What a nanobody needs to hold the IIB subunit of a Bacillota PTS sugar transporter

The surface in question is a mostly greasy patch on the PTS sugar transporter subunit IIB from Bacillota, a protein that helps pass phosphate to incoming sugar. Short loops rich in glycine, alanine and threonine surround it, with helix ends on either side. The binder is a nanobody that covers the patch mainly with its long CDR3, helped by CDR2 and a few framework residues. All structures and outcomes here were computed from models and interface scores; nothing was measured at the bench.

Target sequence: MKPTILVCCASSVATSTIVAGKVREILDDQGFDVEVIQSSFAEMNSKIEMRHPCLIMVTGAVSTPEDIPALVATPFLTGIGKEAIIEKMCEIVGQAVAGK

Starting nanobody: QVQLVESGGGLVQAGGSLTLSCVASGRLDSTWAVGWFRQAPGKEREFVAAILWSGSPTNYADSVKGRFTISRDDAKNTVYLQMNSLKPEETAVYYCAAFNTRAIVTRRGLLEYWGQGTQVTVSS

A model of the two together, with the target as the first chain:
Amino acid sequence: MKPTILVCCASSVATSTIVAGKVREILDDQGFDVEVIQSSFAEMNSKIEMRHPCLIMVTGAVSTPEDIPALVATPFLTGIGKEAIIEKMCEIVGQAVAGK
Amino acid sequence: QVQLVESGGGLVQAGGSLTLSCVASGRLDSTWAVGWFRQAPGKEREFVAAILWSGSPTNYADSVKGRFTISRDDAKNTVYLQMNSLKPEETAVYYCAAFNTRAIVTRRGLLEYWGQGTQVTVSS
């Protein structure tokens, strides 16, 4: 079963498709076989229960479940802090891929 | 906890200038950045400019480069957006947001903060 990354963005920020696209591009370039799914904040907990993501990428003022790592994805939109987010994302995803 | 309050919006003629302020009440340090975003009626919110809390680096959307300048005043915990040569299509609500740049993996609490917005109207 391949790992799942959940992208969840605030309804007032034009972002989840952009962030999901960047996430897919970066992980494909690294050779990771993963699934990237998008969610509204309202559907986030339901999708976590159904899909069991290894990582949540978020923008907006939202709290995430304590048992799944979460990263702020806003650096993908602004360009500031982007390299650190990419490095940590690939680290978490690489660990998830290796454990399957 | 951080609260952000924008001010400085208003009505200005095309070609005019405005300075927006984003005051942070709470603790930010050099691991945080502040960005300005804007949302025109019927459109999605878009990135305008951002600055690391230490004062650099900065980044700008292509549409505003050369006309807008983002800056910070340490003493006032304030980030400014100087907007010059304003165009009618820049009419929007402008929001500031604070976000961490160190890729902190978190298990609770808010991951970023947003202000309530300030209206900018550019008349032709």

Numbering runs straight along each chain, so it won't match the usual antibody schemes. In the starting model, the binder's Phe37, Phe47, Ala50 and Phe99 packed around target Thr78. CDR3 then ran along the target: Thr101 by Ile80 and Gly81, Ala103 by Ala84, Ile85 and Lys88, Leu111 by Val58 and Val72, and Glu112 at Thr59, Gly60 and Thr74. Each variant below is compared with the parent, meaning the best design up to that point.

1. The first variant made two CDR3 swaps, alanine 103 to tyrosine and valine 105 to tyrosine. Ala103 had packed against target Ala84, Ile85 and Lys88, and Val105 against Pro69 and Lys88. The pair was expected to lower affinity for the target, and by a large margin, so the parent stayed. Tyr103 found no lasting contact. Tyr105 packed on Leu71 and Lys88 and hydrogen-bonded to Lys88, but the binder's Arg108 lost its salt bridge to target Glu66 and Leu111 lost Val58. Two bulky rings were probably too much for a space that small side chains had filled, though the pair can't say which did more harm.

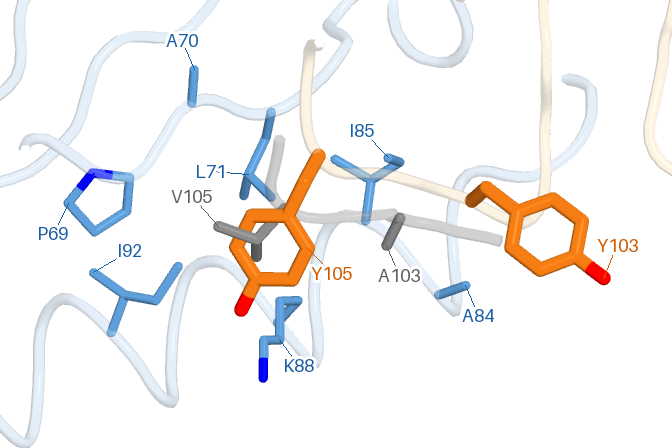
Alanine 103 to tyrosine and valine 105 to tyrosine, old side chains gray, new ones orange, and target residues including Pro69, Leu71, Ile85 and Lys88 blue. Here and below, any dashes link polar atoms that lie close in one sampled model; the text goes by what most predictions agree on, which may be fewer bonds.

2. Next came isoleucine 104 to valine, also in CDR3. Ile104 had only grazed target Ala70 and Leu71. Re: this swap, the variant was predicted to bind the target just like the parent, which was kept. Val104 sat equally lightly by the same two residues, while the binder's Phe47 picked up Leu77. Trimming a greasy side chain slightly likely matters little where it makes so little contact.

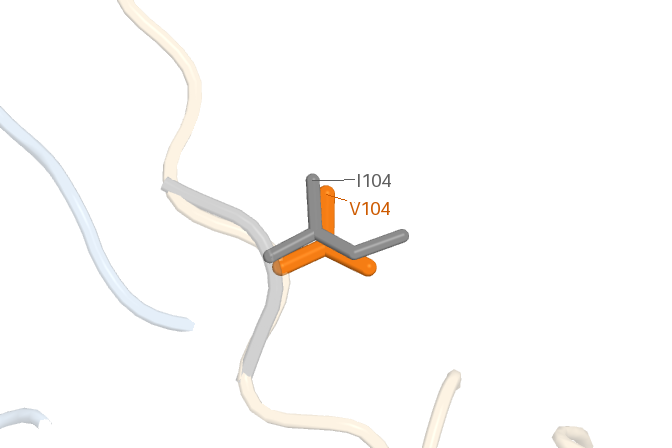
Isoleucine 104 to valine, with no target residue close enough to be drawn.

3. This variant carried threonine 101 to aspartate in CDR3. Thr101 had packed on target Ile80 and Gly81. In the presence of the swap, predicted binding appeared diminished, and the parent stayed. The whole binder shifted, leaving Asp101 only marginally near Thr74 and Pro75. Phe99 reached Leu77, and the backbones of Asn100 and Gly109 gained hydrogen bonds to Thr74 and Ala61, but Glu44 lost Ala14, Phe99 lost Pro75 and Ala103 lost Ala84. A likely reason is that a negative charge sits poorly beside greasy Ile80.

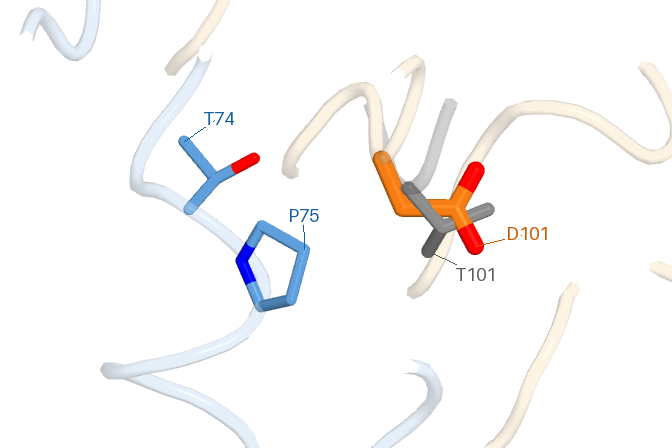
Threonine 101 to aspartate, with the old binder laid onto the new pose and target Thr74 and Pro75 drawn.

4. Two CDR3 swaps came together here, threonine 106 to glycine and arginine 108 to glycine. Thr106 had packed on target Ala70 and shared a backbone-to-backbone hydrogen bond with it; Arg108 had packed on Glu66 and formed a salt bridge with it. The binder was changed by both swaps, and what followed for predicted binding was enhancement, so this variant became the new parent. Gly106 kept the backbone bond, while Gly108 lay loosely near Thr64, Pro65 and Glu66. Leu111 gained Ala70 and Leu71, and Phe37 gained Thr74; Thr101 lost Ile80 and Arg107 lost Glu66. The improvement despite a lost salt bridge isn't fully explained by the contacts. Perhaps the smaller residues let the loop settle better, but the two swaps weren't separated.

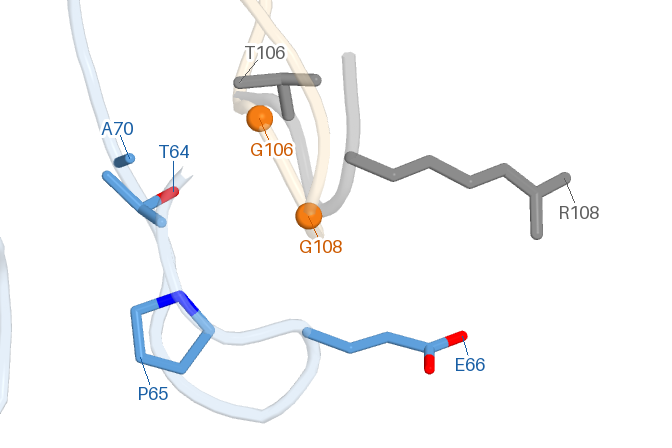
Threonine 106 to glycine and arginine 108 to glycine, near target Thr64, Pro65, Glu66 and Ala70.

5. On that parent, phenylalanine 99 was swapped to tyrosine. Phe99, in CDR3, had packed on target Thr74, Pro75 and Thr78. After the swap, the binder was predicted to show a gain in affinity over the parent, and Tyr99 was carried forward. Tyr99 packed on Val72, Thr74 and Pro75, and its side chain hydrogen-bonded to Thr78 and to the backbone of Ile80. Glu112 lost its packing on Val72. The added hydroxyl probably paid off by giving an aromatic ring some polar partners as well.

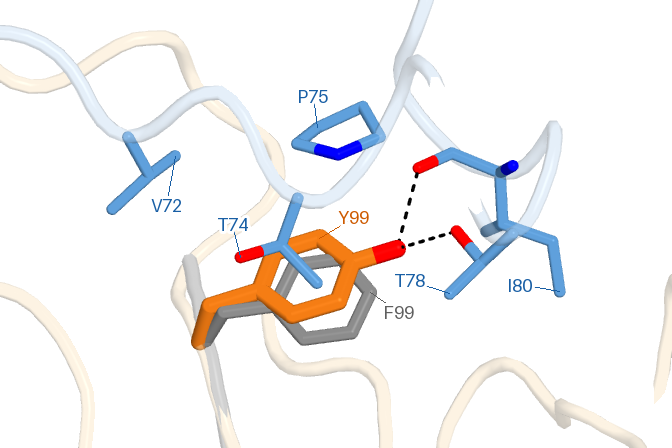
Phenylalanine 99 to tyrosine, with target Val72, Thr74, Pro75, Thr78 and Ile80 drawn.

6. This CDR3 variant paired threonine 101 to valine with alanine 103 to glycine. Thr101 now packed on target Gly81 only; Ala103 still packed on Ala84, Ile85 and Lys88. The pair was expected to leave affinity for the target intact, and the parent stayed. Val101 kept Gly81, while Gly103 hovered near Leu71, Ala84, Ile85 and Lys88 without firm packing. The contacts don't show why losing that packing cost nothing.

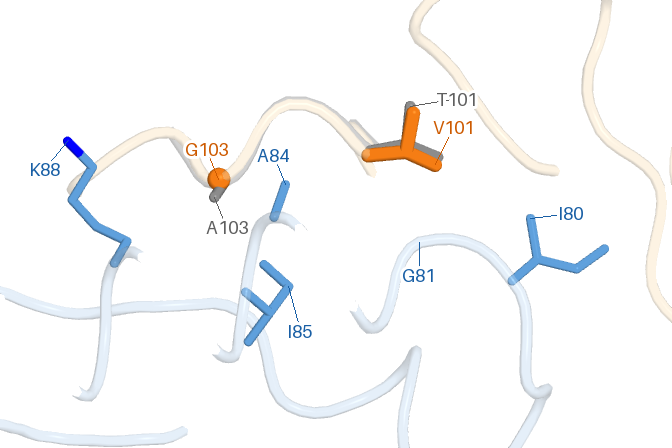
Threonine 101 to valine and alanine 103 to glycine, near target Ile80, Gly81, Ala84, Ile85 and Lys88.

7. Attention moved to CDR1 with alanine 33 to isoleucine. Ala33 had made only slight contact with target Ile80. Re: this swap, the variant was predicted to bind the target much more loosely, and it was dropped. Ile33 did pack on Ile80, as did Asn59, and Ile104 gained packing and a backbone-to-backbone hydrogen bond at Val72. In exchange, Leu52 lost Ile80, Thr101 lost Gly81 and Ala103 lost Ala84. The larger side chain probably crowded its neighbours out of better positions.

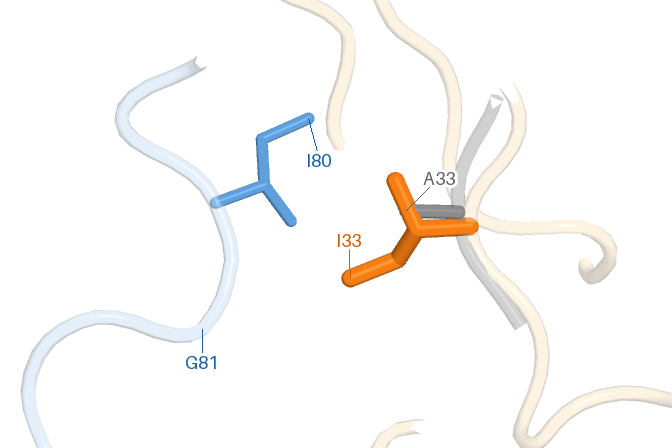
Alanine 33 to isoleucine, with target Ile80 and Gly81 drawn.

8. Isoleucine 104 to valine was tried again, now on the improved parent. Ile104 was still just brushing target Ala70 and Leu71. In the presence of the swap, predicted binding appeared unaffected, and the parent stayed. Val104 touched the same residues just as lightly, consistent with a side chain that carries little of the interface.

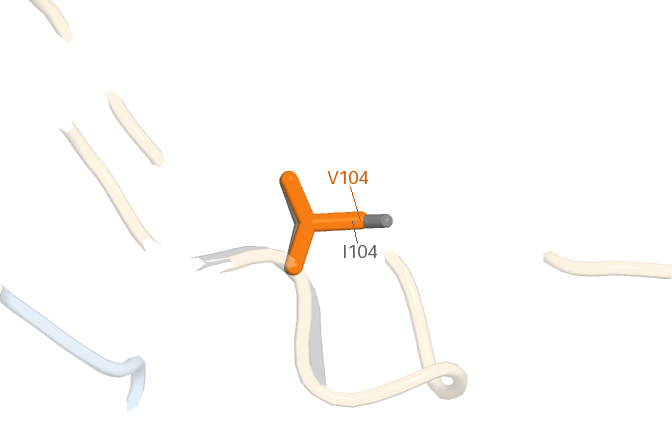
Isoleucine 104 to valine on the newer parent, again with no target residue close enough to be drawn.

9. In CDR2, proline 57 was swapped to isoleucine. Pro57 had sat at the edge of target Ile80 with little contact. The binder was changed by this swap, and what followed for predicted binding was no net effect, so the parent was retained. Ile57 packed on Ile80, but Thr101 lost Gly81. The new greasy contact may simply have offset the lost one.

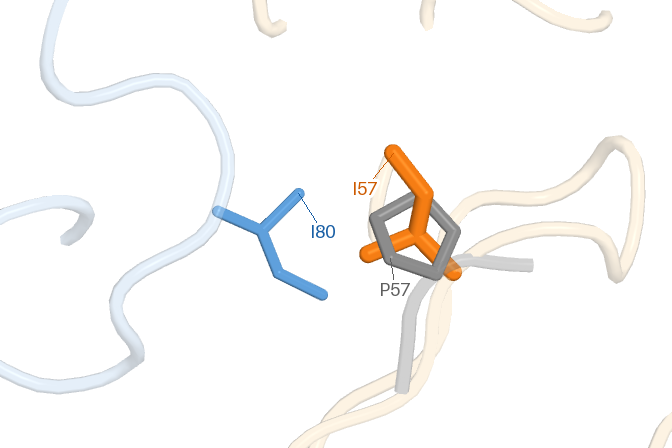
Proline 57 to isoleucine, with target Ile80 drawn.

10. Two neighbours in CDR3 changed together, arginine 107 to histidine and glycine 108 to glutamine. Arg107 had packed on target Pro69, and Gly108 had lain loosely by Thr64, Pro65 and Glu66. After the swaps, the binder was predicted to show a loss in affinity relative to the parent, which was kept. His107 packed on Glu66 instead, and Gln108 made only faint contact there. One possibility is that glutamine was too bulky for glycine's place, but histidine may share the blame.

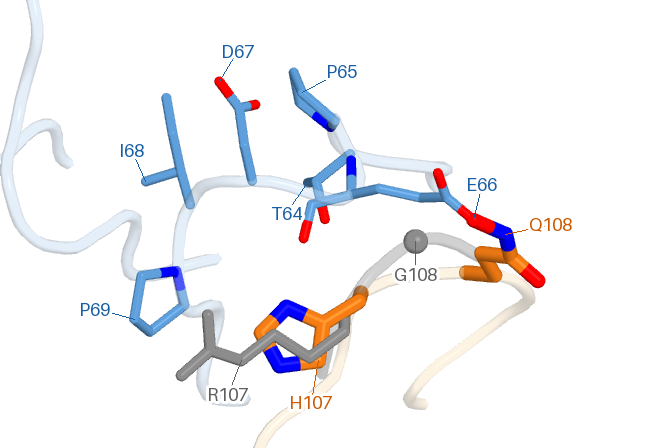
Arginine 107 to histidine and glycine 108 to glutamine, near target Thr64, Pro65, Glu66 and Pro69.

11. This variant joined alanine 33 to methionine in CDR1 with alanine 103 to valine in CDR3. Ala33 had barely met target Ile80, whereas Ala103 had packed on Ala84, Ile85 and Lys88. The pair was expected to lower affinity for the target, so the parent stayed. Met33 packed on Ile80 while Leu52 lost it; Val103 kept all three of alanine's contacts. Crowding at position 33 is the likelier cause, though the pair doesn't prove it.

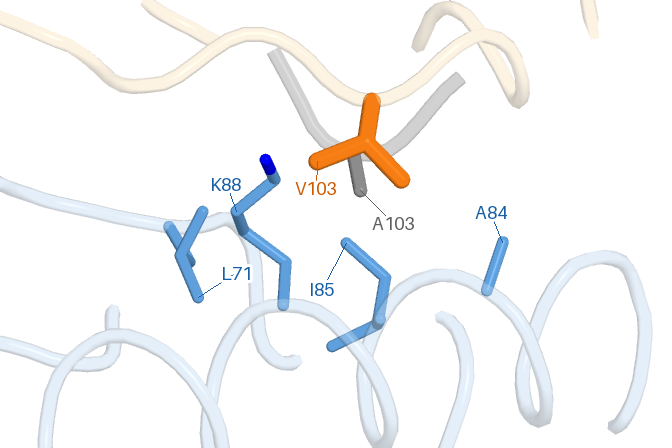
Alanine 103 to valine, with target Leu71, Ala84, Ile85 and Lys88 drawn.

12. Glycine 109 to asparagine came next, in CDR3. Gly109 had been loosely placed by target Val62, Ser63 and Thr64. Re: this swap, the variant was predicted to bind the target just like the parent, which remained in place. Asn109 held no lasting contact, and Glu112 regained packing on Val72. With so little contact at 109 before or after, a small polar side chain was probably just tolerated.

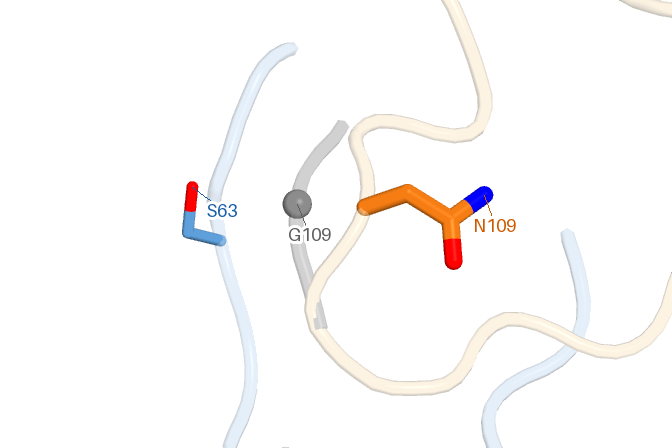
Glycine 109 to asparagine, with target Ser63 drawn.

13. Here isoleucine 51 to leucine in CDR2 was combined with leucine 110 to arginine in CDR3. Ile51 had only skimmed target Ile80; Leu110 had packed on Ala61 and Val62. In the presence of both swaps, predicted binding appeared unaffected, and the parent stayed. Leu51 remained marginal, and Arg110 kept Ala61 but lost Val62. The backbones of Gly108 and Gly109 gained hydrogen bonds to Thr64, which may have made up for the lost packing.

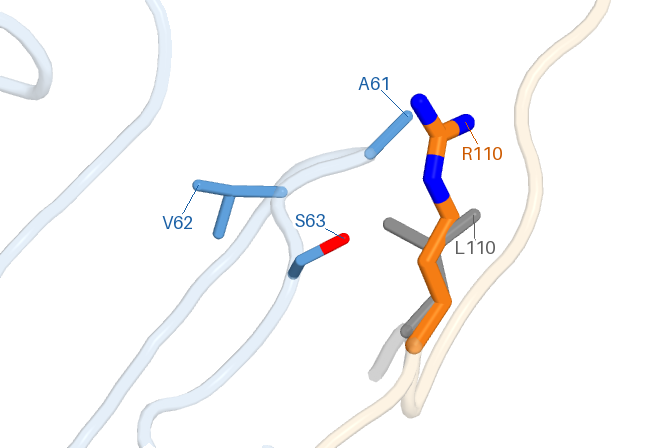
Leucine 110 to arginine, with target Ala61, Val62 and Ser63 drawn.

14. Threonine 101 to valine was then tested by itself. Thr101 had packed on target Gly81. The binder was changed by this swap, and what followed for predicted binding was no net effect; the parent was unchanged. Val101 packed on Gly81 too. The two side chains are close in size, which probably explains the tie.

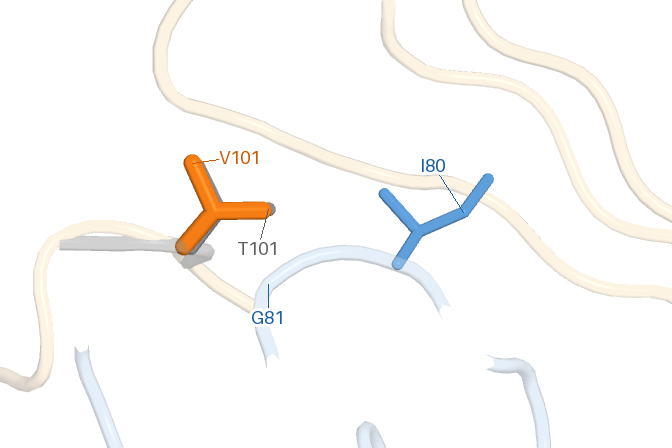
Threonine 101 to valine alone, with target Ile80 and Gly81 drawn.

15. This variant combined tyrosine 99 to leucine with glycine 109 to asparagine. Tyr99 had packed on target Val72, Thr74 and Pro75 and hydrogen-bonded to Thr78 and the backbone of Ile80; Gly109 had made only slight contact. After the swaps, the binder was predicted to show a large loss in affinity relative to the parent, and neither was kept. The pose moved. Leu99 packed on Thr74, Leu77 and Thr78, and Asn109 lay loosely by Gly60 and Ala61. Asn100 and Val105 made new contacts, but Phe37 lost Thr78, Glu44 lost Ala14 and Leu52 lost Ile80. Leucine's side chain can't hydrogen-bond, and since asparagine 109 alone had been neutral, the loss of tyrosine is the likelier cause.

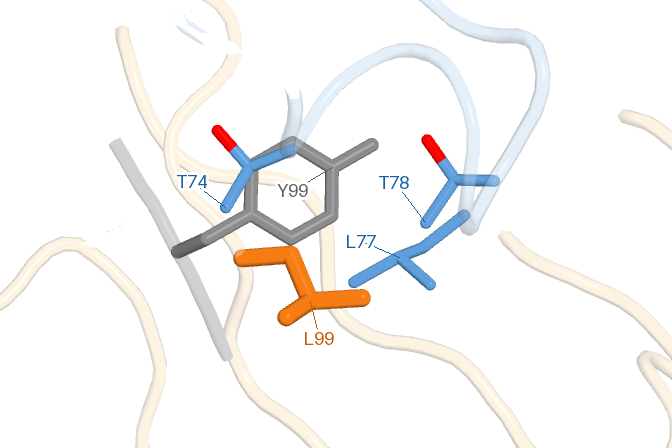
Tyrosine 99 to leucine, with the old binder laid onto the new pose and target Thr74, Leu77 and Thr78 drawn.

16. Position 101 was revisited with threonine to serine. Thr101 had packed on target Gly81. The swap was expected to leave affinity for the target intact, and the parent stayed. Ser101 had only weak contact with Gly81 and Ala84, while the backbone of Gly109 gained a hydrogen bond with that of Thr64. That bond may have balanced the thinner packing.

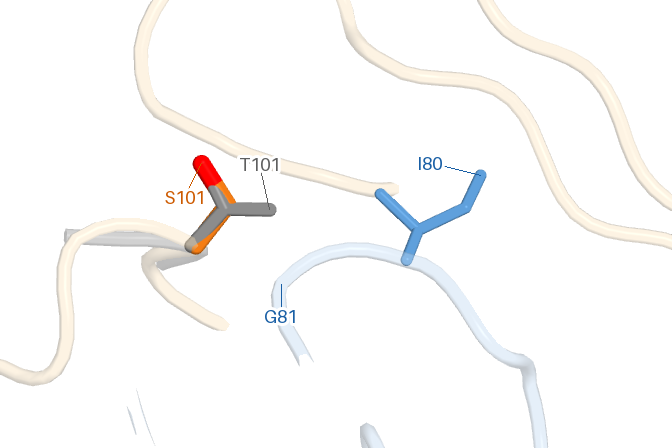
Threonine 101 to serine, with target Ile80 and Gly81 drawn.

17. Near the end of CDR3, glutamate 112 was swapped to aspartate. Glu112 had packed on target Thr59 and Gly60, with side-chain hydrogen bonds to Thr74 and the backbone of Gly60. Re: this swap, the variant was predicted to bind the target more tightly, and it became the new parent. Asp112 hydrogen-bonded to Thr59, Thr74 and the backbones of Gly60 and Ala61, and packed on Thr59 and Val72. The backbones of Gly108 and Gly109 also gained hydrogen bonds to Thr64. The shorter acid probably suited this polar pocket better while keeping the charge.

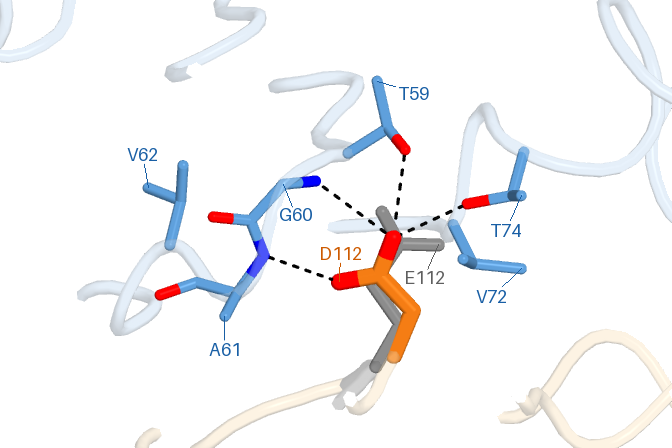
Glutamate 112 to aspartate, with target Thr59, Gly60, Ala61, Val72 and Thr74 drawn.

18. Arginine 107 to lysine was tried on that parent. Arg107, in CDR3, had packed on target Pro69. In the presence of the swap, predicted binding appeared unaffected, so the parent stood. Lys107 packed on Glu66 instead. Keeping a long, positively charged side chain probably kept the change mild.

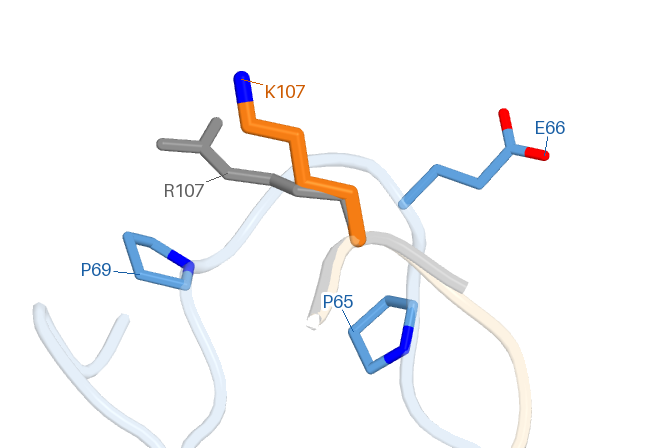
Arginine 107 to lysine, with target Pro65, Glu66 and Pro69 drawn.

The best design overall was therefore the variant from paragraph 17, carrying glycine 106, glycine 108, tyrosine 99 and aspartate 112. Its predicted improvement over the starting nanobody was large.

Final nanobody: QVQLVESGGGLVQAGGSLTLSCVASGRLDSTWAVGWFRQAPGKEREFVAAILWSGSPTNYADSVKGRFTISRDDAKNTVYLQMNSLKPEETAVYYCAAYNTRAIVGRGGLLDYWGQGTQVTVSS

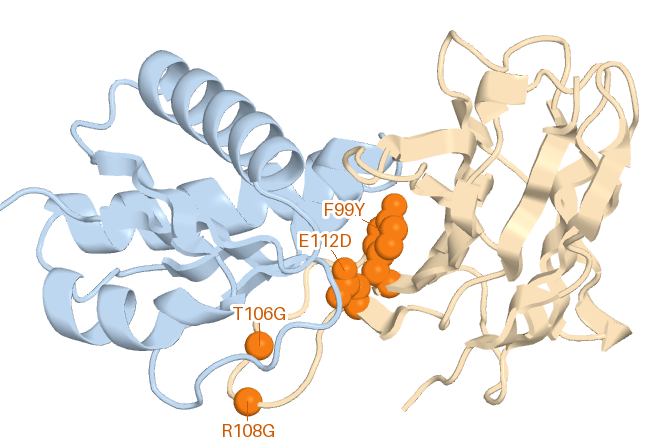
The whole final complex, target pale blue and binder pale orange, with the side chains that differ from the start as orange spheres.

So what does this target want from a binder? The predictions favor an aromatic side chain with a hydroxyl at binder position 99, where tyrosine both packs by Thr74 and Pro75 and hydrogen-bonds at Thr78 and Ile80. They favor a short acid at 112, to meet Thr59, Thr74 and the backbones of Gly60 and Ala61. Glycines at 106 and 108 look favorable as a pair, with the backbone bond to Ala70 preserved, but their separate shares are unknown.

Around these, Leu111 fills the greasy area by Val58, Leu71 and Val72, and Phe37 and Phe47 cover Leu77 and Thr78; none of the three was varied. Position 101 accepts small uncharged side chains, but aspartate was predicted to hurt. Position 33 is best left as alanine: isoleucine was clearly unfavorable, and methionine was in a losing pair. Small residues also look safest at 103, and the double tyrosine at 103 and 105 is one to avoid. At 107, lysine can stand in for arginine, while histidine remains in doubt because it was only tried alongside glutamine 108. Positions 104, 57 and 109 tolerated the single swaps tried, so they seem to offer little leverage.